Engineer: The target is ATP phosphoribosyltransferase, or a portion of it: MKIVDIITESSTKLIANKKSWAEPDKRNDIQEIKTLLLAVIEARGKVLIDLNVHEKNLDAVIEALPAMKKPTVSKLYKSDYYAVETVISKNNINILIPKLKAMGAEDILELDISKIVH
The starting binder is a nanobody: QVQLQESGGGLVQAGGSLRLSCAVSGSVSGLNEMDWYRQAPGKQRELVASLFRSGLLFYADSVKGRFTITRDNAKNTVYLQMNSLKPEDTAVYYCHADKNAGGYDYELLFYWGQGTQVTVSS

Modelled complex:
Amino acid sequence: MKIVDIITESSTKLIANKKSWAEPDKRNDIQEIKTLLLAVIEARGKVLIDLNVHEKNLDAVIEALPAMKKPTVSKLYKSDYYAVETVISKNNINILIPKLKAMGAEDILELDISKIVH
Amino acid sequence: QVQLQESGGGLVQAGGSLRLSCAVSGSVSGLNEMDWYRQAPGKQRELVASLFRSGLLFYADSVKGRFTITRDNAKNTVYLQMNSLKPEDTAVYYCHADKNAGGYDYELLFYWGQGTQVTVSS
């Protein structure tokens, strides 16, 4: 048996039969399964947040979000409001959602994510 | 990790002023924002003011024009100047900070102080 990848720290491994790994079509199938399994693991503990916010409050809402990836920001048609979408950790929900509401965020949605492929 | 210690609370008459301090120690680099929260007895904890790394400020409507959040980077200290105090400002005031967890950008690490009591008598 051959280790194809280490899926998580110290406990779970994806393995493949050596004969199957040597066959191009079966290797491709194994790689596809690996991609989907890693995507499920990557999505665990994360949610998509979608909110609306008036232009005057947009900068504060953006500053309160995790900073390393910029959120999707879209102006609403014929409006001073913006839609903001970003991924956040579920560990942050209980602090972050009330903070966003206090800063003027409206219609805050918390959406489950099935898979994240980078 | 990051430790937060509040001071400067106390008893003051309505119309008076207090300055709260929050000393920040530990791994202080990379903090995204510093906040003040407050909690009155029997009420939910509420955001009072935020100071973001960019210098952007946020104040709750109930304190705008009366409270000012500032930072002294040389002392690693955040202040809340509270003027024109009202009895409804009576609460335990908490310092709060966050920063990115590192690696991926989806998680914030949250840090809380122990709180300092502010009591405004009429």
């Amino acid at each position: 048996m051959k280790i194809v990848d280490i899926i998580t720290e110290s406990s779970t491994k994806l393995i493949a039969n050596k004969k199957s790994w040597a066959e191009p079509d079966k290797r491709n199938d194994i790689q596809e399964i690996k991609t989907l399994l890693l995507a499920v693991i990557e999505a665990r503990g994360k949610v998509l947040i979608d909110l609306n916010v008036h232009e005057k409050n947009l900068d504060a809402v953006i500053e309160a979000l995790p900073a390393m990836k910029k959120p999707t920001v879209s102006k609403l048609y014929k409006s001073d409001y913006y839609a903001v979408e970003t991924v956040i950790s579920k560990n942050n929900i209980n602090i972050l959602i009330p903070k966003l509401k206090a800063m003027g965020a409206e219609d805050i949605l918390e959406l489950d994510i099935s898979k994240i492929v980078h | 990790q990051v430790q937060l210690q509040e001071s400067g609370g106390g008893l003051v008459q309505a119309g008076g002023s207090l300055r709260l301090s929050c000393a920040v120690s530990g791994s202080v680099s990379g903090l995204n924002e510093m906040d003040w929260y407050r909690q009155a007895p029997g009420k939910q904890r509420e955001l009072v003011a935020s100071l973001f790394r960019s210098g952007l400020l946020f104040y709750a409507d109930s304190v705008k024009g009366r409270f000012t959040i500032t930072r002294d980077n040389a002392k690693n200290t955040v202040y809340l100047q509270m003027n024109s105090l009202k009895p409804e400002d009576t609460a335990v005031y908490y310092c709060h900070a966050d920063k990115n967890a590192g690696g991926y950008d989806y998680e914030l690490l949250f840090y809380w102080g122990q709180g300092t009591q502010v009591t405004v008598s009429s």
Where do they meet?

Analyst: Numbering sequentially along each chain, the binder's Glu33, Asp35 and Asp98 form salt bridges with target Lys99. CDR2 lies against target helix residues including Glu63 and Met103, while CDR3 reaches the target's loop from Pro66 to Lys69 and its strand around Ser89. All structures and outcomes here are computational predictions, not measurements.

Engineer: Does changing the binder's glutamate 33 to threonine, asparagine 100 to phenylalanine and tyrosine 106 to alanine reduce binding?

Analyst: Yes, predicted binding falls. Position 33 loses its salt bridge with target Lys99, and positions 100 and 106 lose hydrogen bonds to the target backbone at Ala67 and Ser89. These losses cannot be weighed separately.

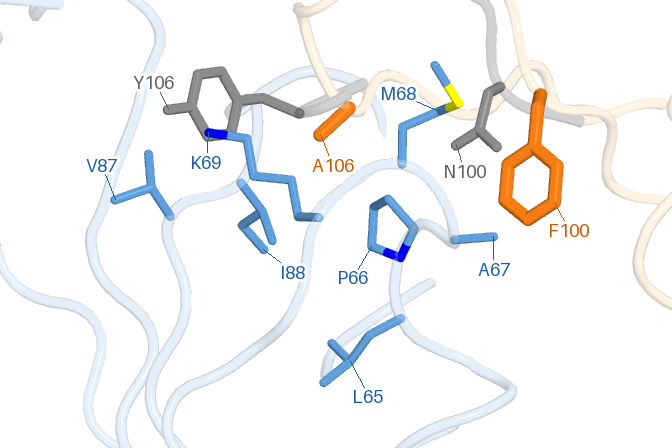
Tyrosine 106 to alanine and asparagine 100 to phenylalanine near target Pro66 and Ala67, with old side chains gray, new ones orange and target residues blue. Here and below, any dashes link polar atoms that lie close in one sampled model; the text follows the consensus of the predictions, so the two can differ.

Engineer: True or false: with glutamate 33 to aspartate, leucine 56 to arginine and leucine 108 to glutamine, the binder no longer binds as well as the running best.

Analyst: True, it is predicted to bind less well. Arg56 gains a salt bridge with target Glu63, and positions 33 and 108 keep their contacts. However, binder Asp98 loses its bridge to target Lys99 and some packing goes, which may outweigh the gain.

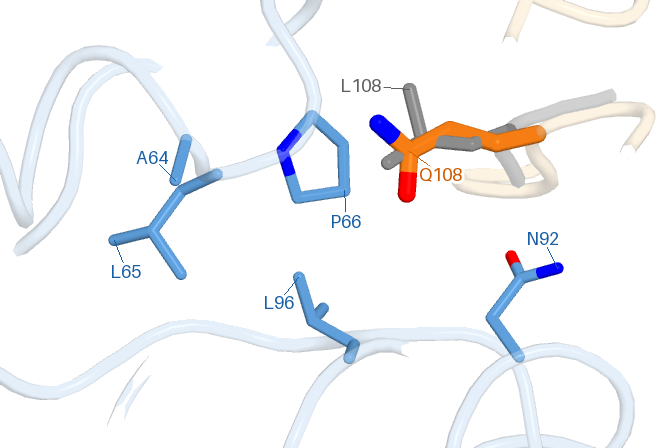
Leucine 108 to glutamine near target Pro66 and Asn92.

Engineer: If the binder carried aspartate 105 to methionine, would binding get stronger?

Analyst: No, predicted binding would stay about the same. This CDR3 position still rests against target Met68 and Lys69, and its lost hydrogen bond to the Lys69 backbone seems dispensable.

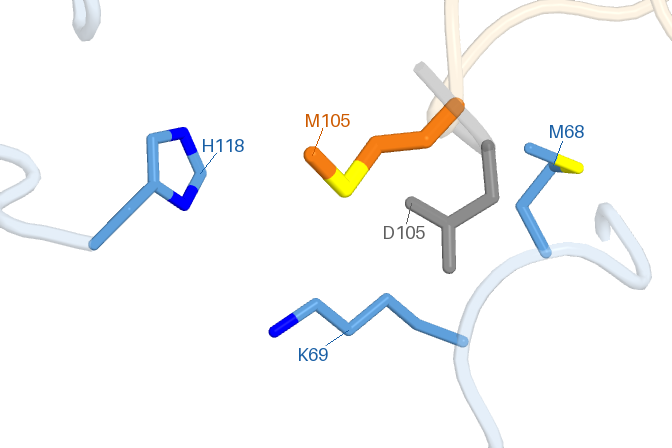
Aspartate 105 to methionine beside target Met68 and Lys69.

Engineer: Is this a worse binder after phenylalanine 58 to leucine?

Analyst: Yes, far worse in the prediction. Leucine still touches target Met103 from CDR2, but binder Leu47 loses that contact, and binder Leu56 and Tyr104 also lose some packing. The broad ring may support the surrounding interface.

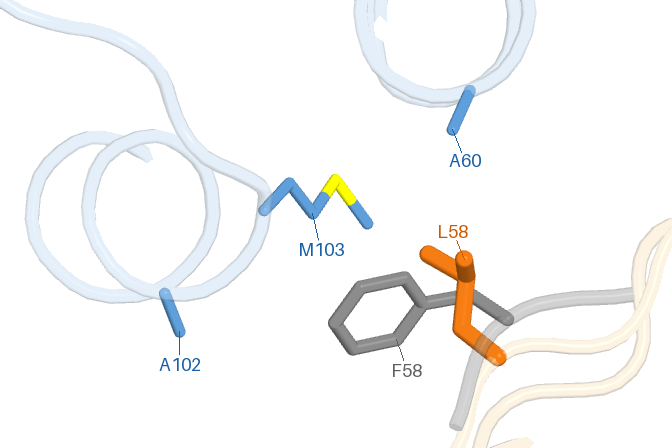
Phenylalanine 58 to leucine near target Ala102 and Met103.

Engineer: Is tyrosine 104 to aspartate likely to be harmful?

Analyst: No, it is predicted to be beneficial, and this variant becomes the running best. The CDR3 tyrosine lies against target Glu42 and His118, whereas aspartate forms a salt bridge with target Lys46. Pairing with that positive charge appears more useful than the ring's packing.

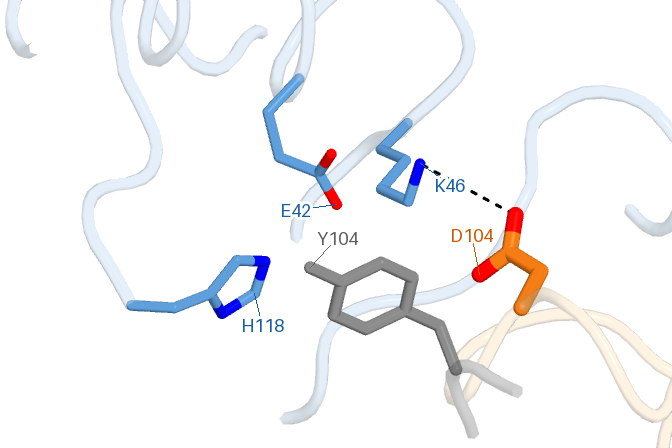
Tyrosine 104 to aspartate among target Glu42, Lys46 and His118.

Engineer: If asparagine 32 to histidine were adopted, would it be worth keeping?

Analyst: Not especially; computed binding barely changes. In CDR1, asparagine only grazes target Ala67, while histidine hydrogen-bonds to the target backbone at Glu63 and Leu65. The contacts do not explain why this brings no gain.

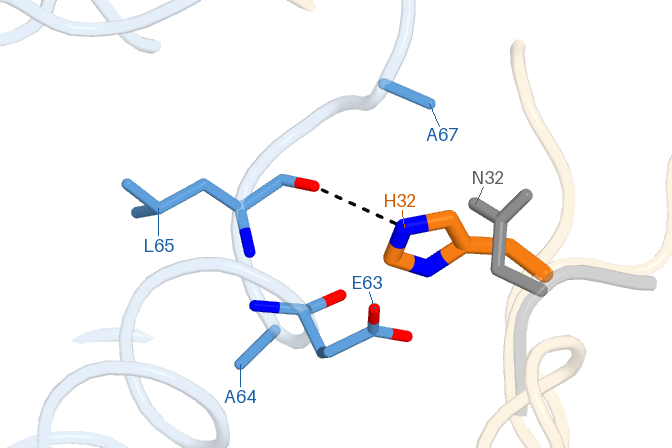
Asparagine 32 to histidine near target Glu63, Leu65 and Ala67.

Engineer: Does tyrosine 106 to alanine alone reduce binding?

Analyst: No, predicted binding holds, though tyrosine stays in the running best. Alanine gives up target Lys69 and His118 but retains the other packing and the backbone hydrogen bond with target Ser89. Backbone placement may matter more here than the ring.

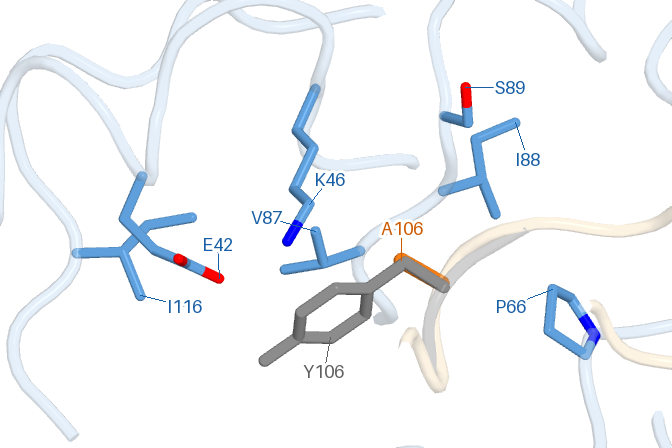
Tyrosine 106 to alanine beside target Val87, Ile88 and Ser89.

Engineer: True or false: with glutamate 33 to serine, the binder no longer binds as well.

Analyst: False; it is predicted to bind just as well. A hydrogen bond replaces the salt bridge to target Lys99, suggesting that a neutral polar partner suffices with other acids nearby. The running best is unchanged.

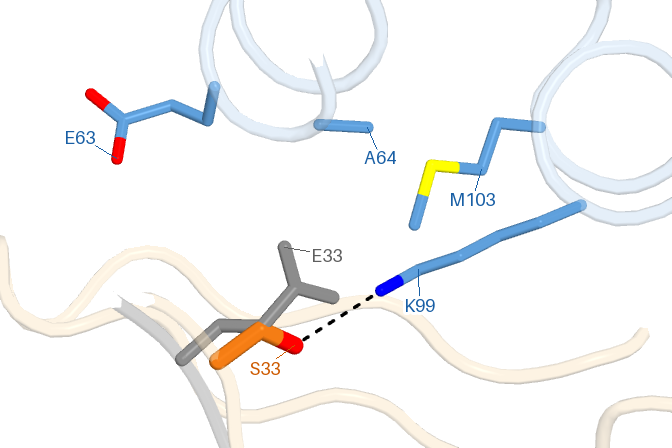
Glutamate 33 to serine near target Lys99.

Engineer: With phenylalanine 58 to tyrosine, glutamate 107 to isoleucine and leucine 108 to valine, would binding get stronger?

Analyst: No, predicted binding would weaken sharply. The original residues touch target Met103, Asn91 and Pro66, respectively. The variant cannot be placed reliably on the target, so its contacts offer no explanation.

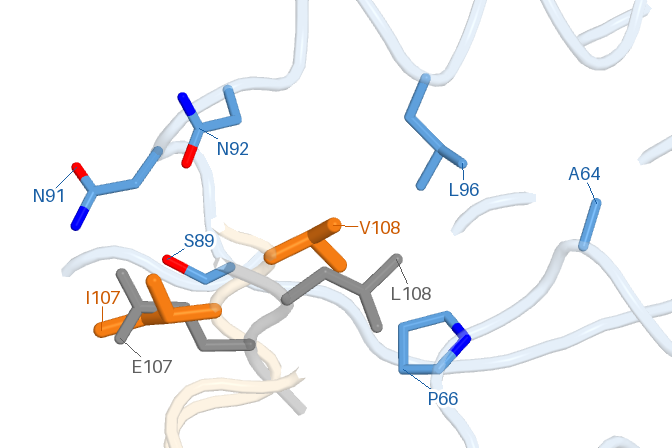
Leucine 108 to valine and glutamate 107 to isoleucine, with target Pro66, Asn91 and Asn92.

Engineer: Is the binder worse than the running best after aspartate 105 to glycine, tyrosine 106 to alanine and leucine 108 to tyrosine?

Analyst: No, modelled binding is about the same. Position 105 loses the salt bridge it makes with target Lys69 in the running best, but Ala106 keeps the backbone bond to target Ser89. Tyr108 spreads onto target Ala64 and Leu65, perhaps offsetting the loss.

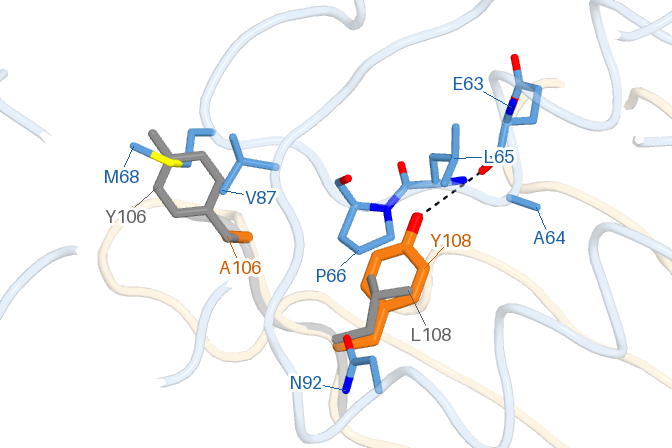
Tyrosine 106 to alanine and leucine 108 to tyrosine near target Leu65, Pro66 and Met68.

Engineer: Are asparagine 32 to serine, histidine 96 to phenylalanine and aspartate 105 to asparagine likely to be harmful together?

Analyst: Yes, the predicted harm is large. Positions 32 and 96 have little contact before or after. Salt bridges vanish between position 105 and target Lys69 and between binder Asp98 and target Lys99. Since other replacements at 105 are tolerated, a wider disturbance of CDR3 may be responsible.

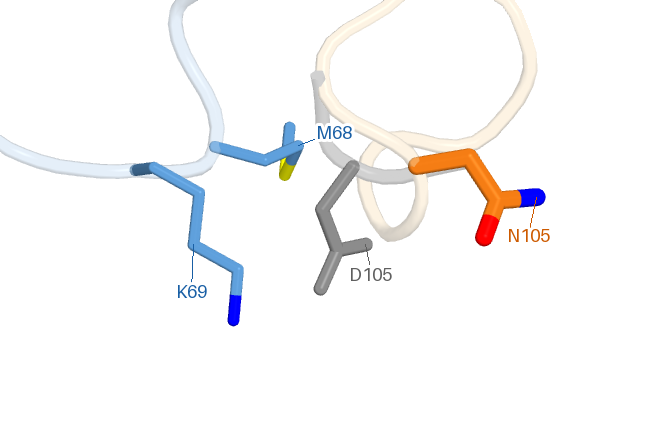
Aspartate 105 to asparagine, with target Met68 and Lys69.

Engineer: Would glutamate 33 to glutamine, serine 54 to lysine and glutamate 107 to aspartate be worth keeping?

Analyst: No, computed binding declines. Gln33 only brushes target Lys99, Lys54 loses serine's hydrogen bond to target Glu63, and position 107 switches its hydrogen bond from target Asn91 to Asn92. The lost polar pairings are a plausible cause.

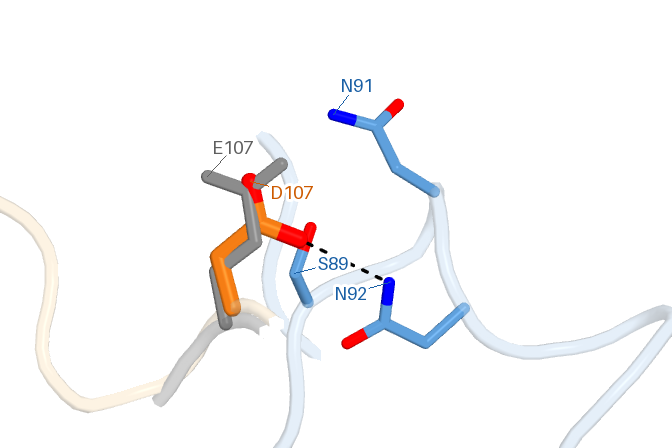
Glutamate 107 to aspartate near target Ser89, Asn91 and Asn92.

Engineer: Does combining glutamate 33 to serine, aspartate 98 to alanine and aspartate 105 to proline reduce binding?

Analyst: No, it increases predicted binding, and all three join Asp104 in the running best. Each gives up a salt bridge, but Ser33 hydrogen-bonds to target Lys99, and Pro105 still rests on target Met68 and Lys69. Ala98 makes no lasting contact, while binder Asn32 gains a hydrogen bond to the backbone of target Glu63. Less crowding of acids or a stiffer CDR3 might help, though no single replacement can take the credit.

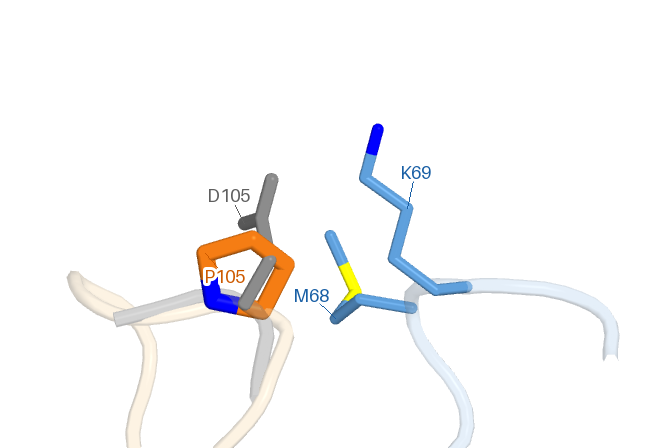
Aspartate 105 to proline beside target Met68 and Lys69.

Engineer: True or false: with asparagine 32 to glycine, serine 50 to glutamate and asparagine 100 to aspartate, the binder falls behind the running best.

Analyst: True, it is expected to bind less well. Glu50 gains a salt bridge to target Lys99, but binder Ser33 loses its bond there, and Gly32 lets go of target Glu63. Asp100 keeps its contacts with target Ala67. The added acid may merely displace an existing partner.

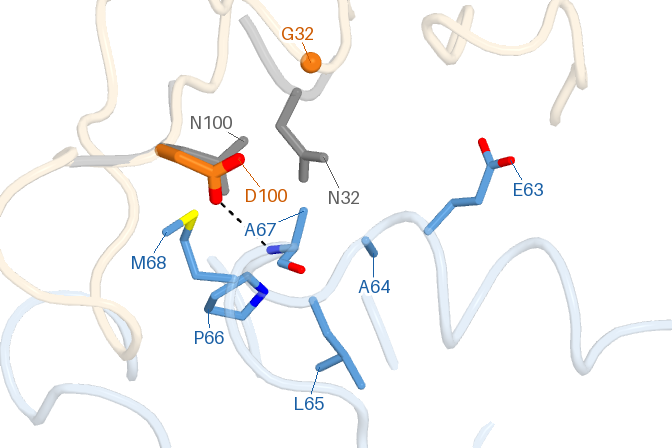
Asparagine 100 to aspartate and asparagine 32 to glycine near target Glu63 and Ala67.

Engineer: If the binder carried phenylalanine 52 to glutamate, phenylalanine 58 to tyrosine and histidine 96 to tryptophan, would binding strengthen?

Analyst: No, it would weaken greatly in the prediction. Glu52 reaches target Lys99 but sits near the like charge of target Glu63 and abandons the ring's packing on target Ala60, Ala64 and Met103. Tyr58 and Trp96 add contacts, yet either could also contribute to the decline.

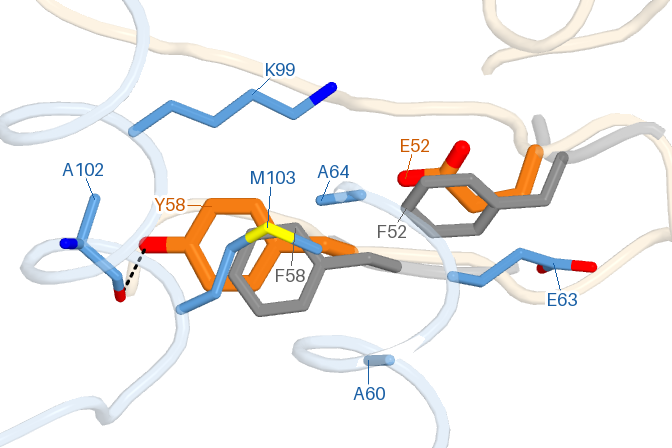
Phenylalanine 52 to glutamate and phenylalanine 58 to tyrosine near target Glu63, Lys99 and Met103.

Engineer: Is the binder worse after asparagine 32 to tryptophan, leucine 56 to asparagine and asparagine 100 to isoleucine?

Analyst: Yes, modelled binding is worse. Trp32 still bonds to the target backbone, but Asn56 loses packing on target Asp59 and Ala60, and isoleucine's side chain cannot hydrogen-bond to target Ala67. Either loss could matter.

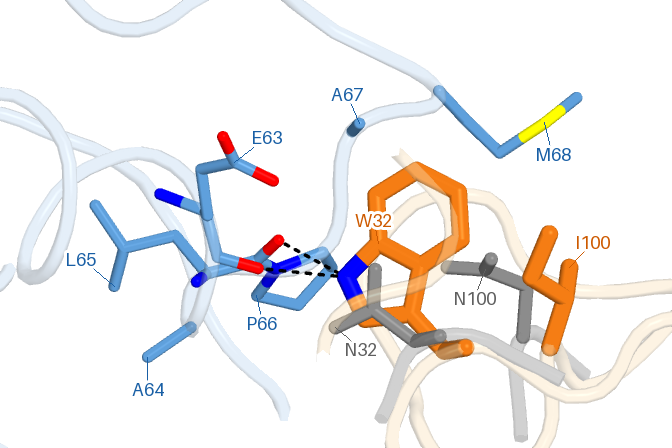
Asparagine 32 to tryptophan and asparagine 100 to isoleucine near target Glu63, Ala67 and Met68.

Engineer: Is phenylalanine 52 to histidine likely to be harmful?

Analyst: Yes, it is predicted to be harmful. Histidine retains contact with target Glu63, Ala64 and Met103 but loses Ala60. A smaller, more polar ring probably suits this largely nonpolar patch less well.

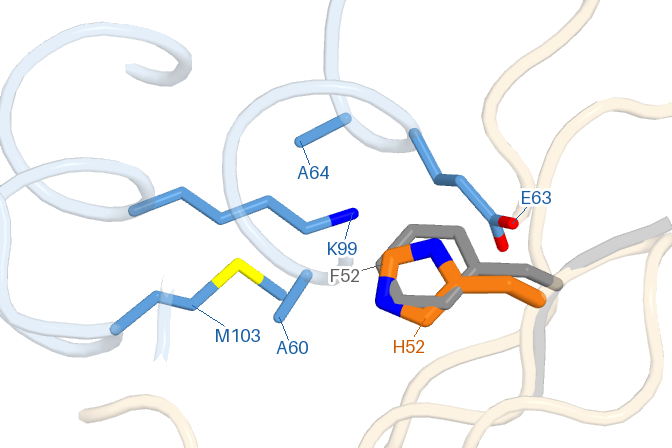
Phenylalanine 52 to histidine near target Ala60, Ala64 and Met103.

Engineer: If leucine 108 to phenylalanine were adopted, would it be worth keeping?

Analyst: Not especially; predicted binding barely changes. The ring keeps leucine's contacts and adds target Ala64 and Leu65. Meanwhile, binder Phe52 loses target Ala60 and binder Asn100 loses its hydrogen bond, possibly cancelling the gain.

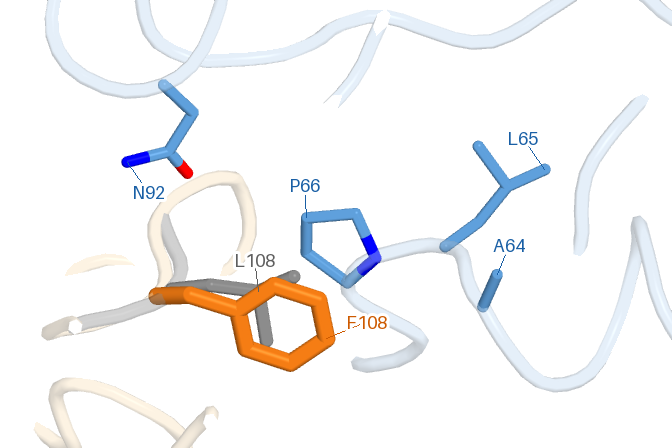
Leucine 108 to phenylalanine beside target Ala64, Leu65 and Pro66.

Engineer: Does proline 105 to glutamine reduce binding?

Analyst: No, computed binding holds. Glutamine only skims the surface, whereas proline sits against target Met68 and Lys69, so neither that packing nor proline's rigidity appears essential.

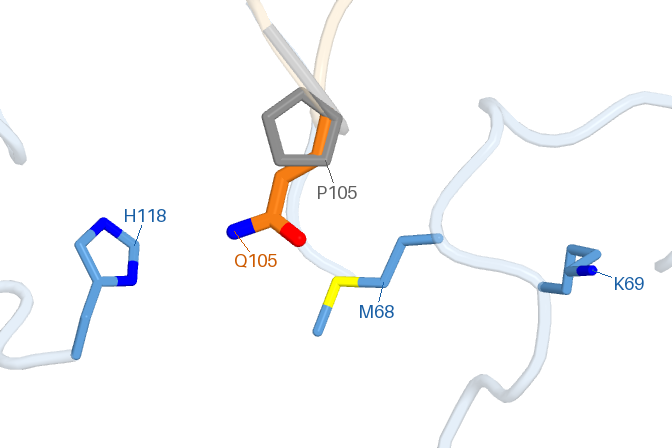
Proline 105 to glutamine near target Met68, Lys69 and His118.

Engineer: Which design is best overall?

Analyst: It carries glutamate 33 to serine, aspartate 98 to alanine, tyrosine 104 to aspartate and aspartate 105 to proline. Its interface is confidently modelled, and it is predicted to bind far better than the start. Its sequence is: QVQLQESGGGLVQAGGSLRLSCAVSGSVSGLNSMDWYRQAPGKQRELVASLFRSGLLFYADSVKGRFTITRDNAKNTVYLQMNSLKPEDTAVYYCHAAKNAGGDPYELLFYWGQGTQVTVSS

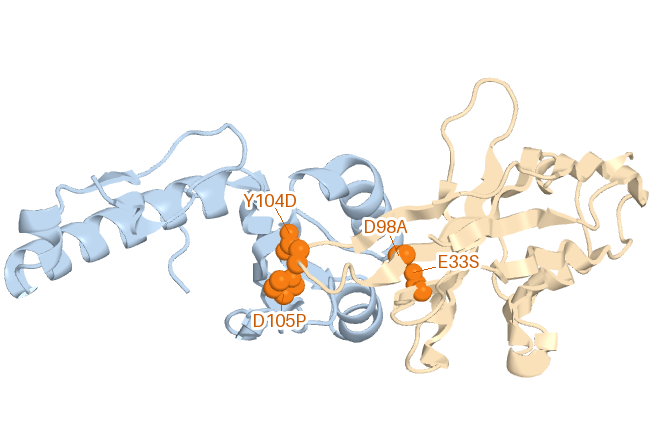
The final complex, with the target pale blue, the binder pale orange and side chains that differ from the start as orange spheres.

Engineer: What does this target want from a binder?

Analyst: The predictions favor phenylalanines at binder positions 52 and 58, flanked by Leu47 and Leu56, covering the target's helical surface around Ala60 and Met103. They favor aspartate at binder position 104 facing target Lys46, and binder Asp35 with a polar partner such as Ser33 at target Lys99.

The best design also keeps hydrogen bonds from binder Asn32 and Ser54 to target Glu63, from binder Asn100 to target Ala67, and from the backbone at binder position 106 to target Ser89. Binder position 105 accepts varied side chains, 106 can shrink, and 108 tolerates an aromatic ring.

The predictions argue against smaller or more polar replacements for those phenylalanines, and against adding salt bridges or bulk at the expense of existing contacts.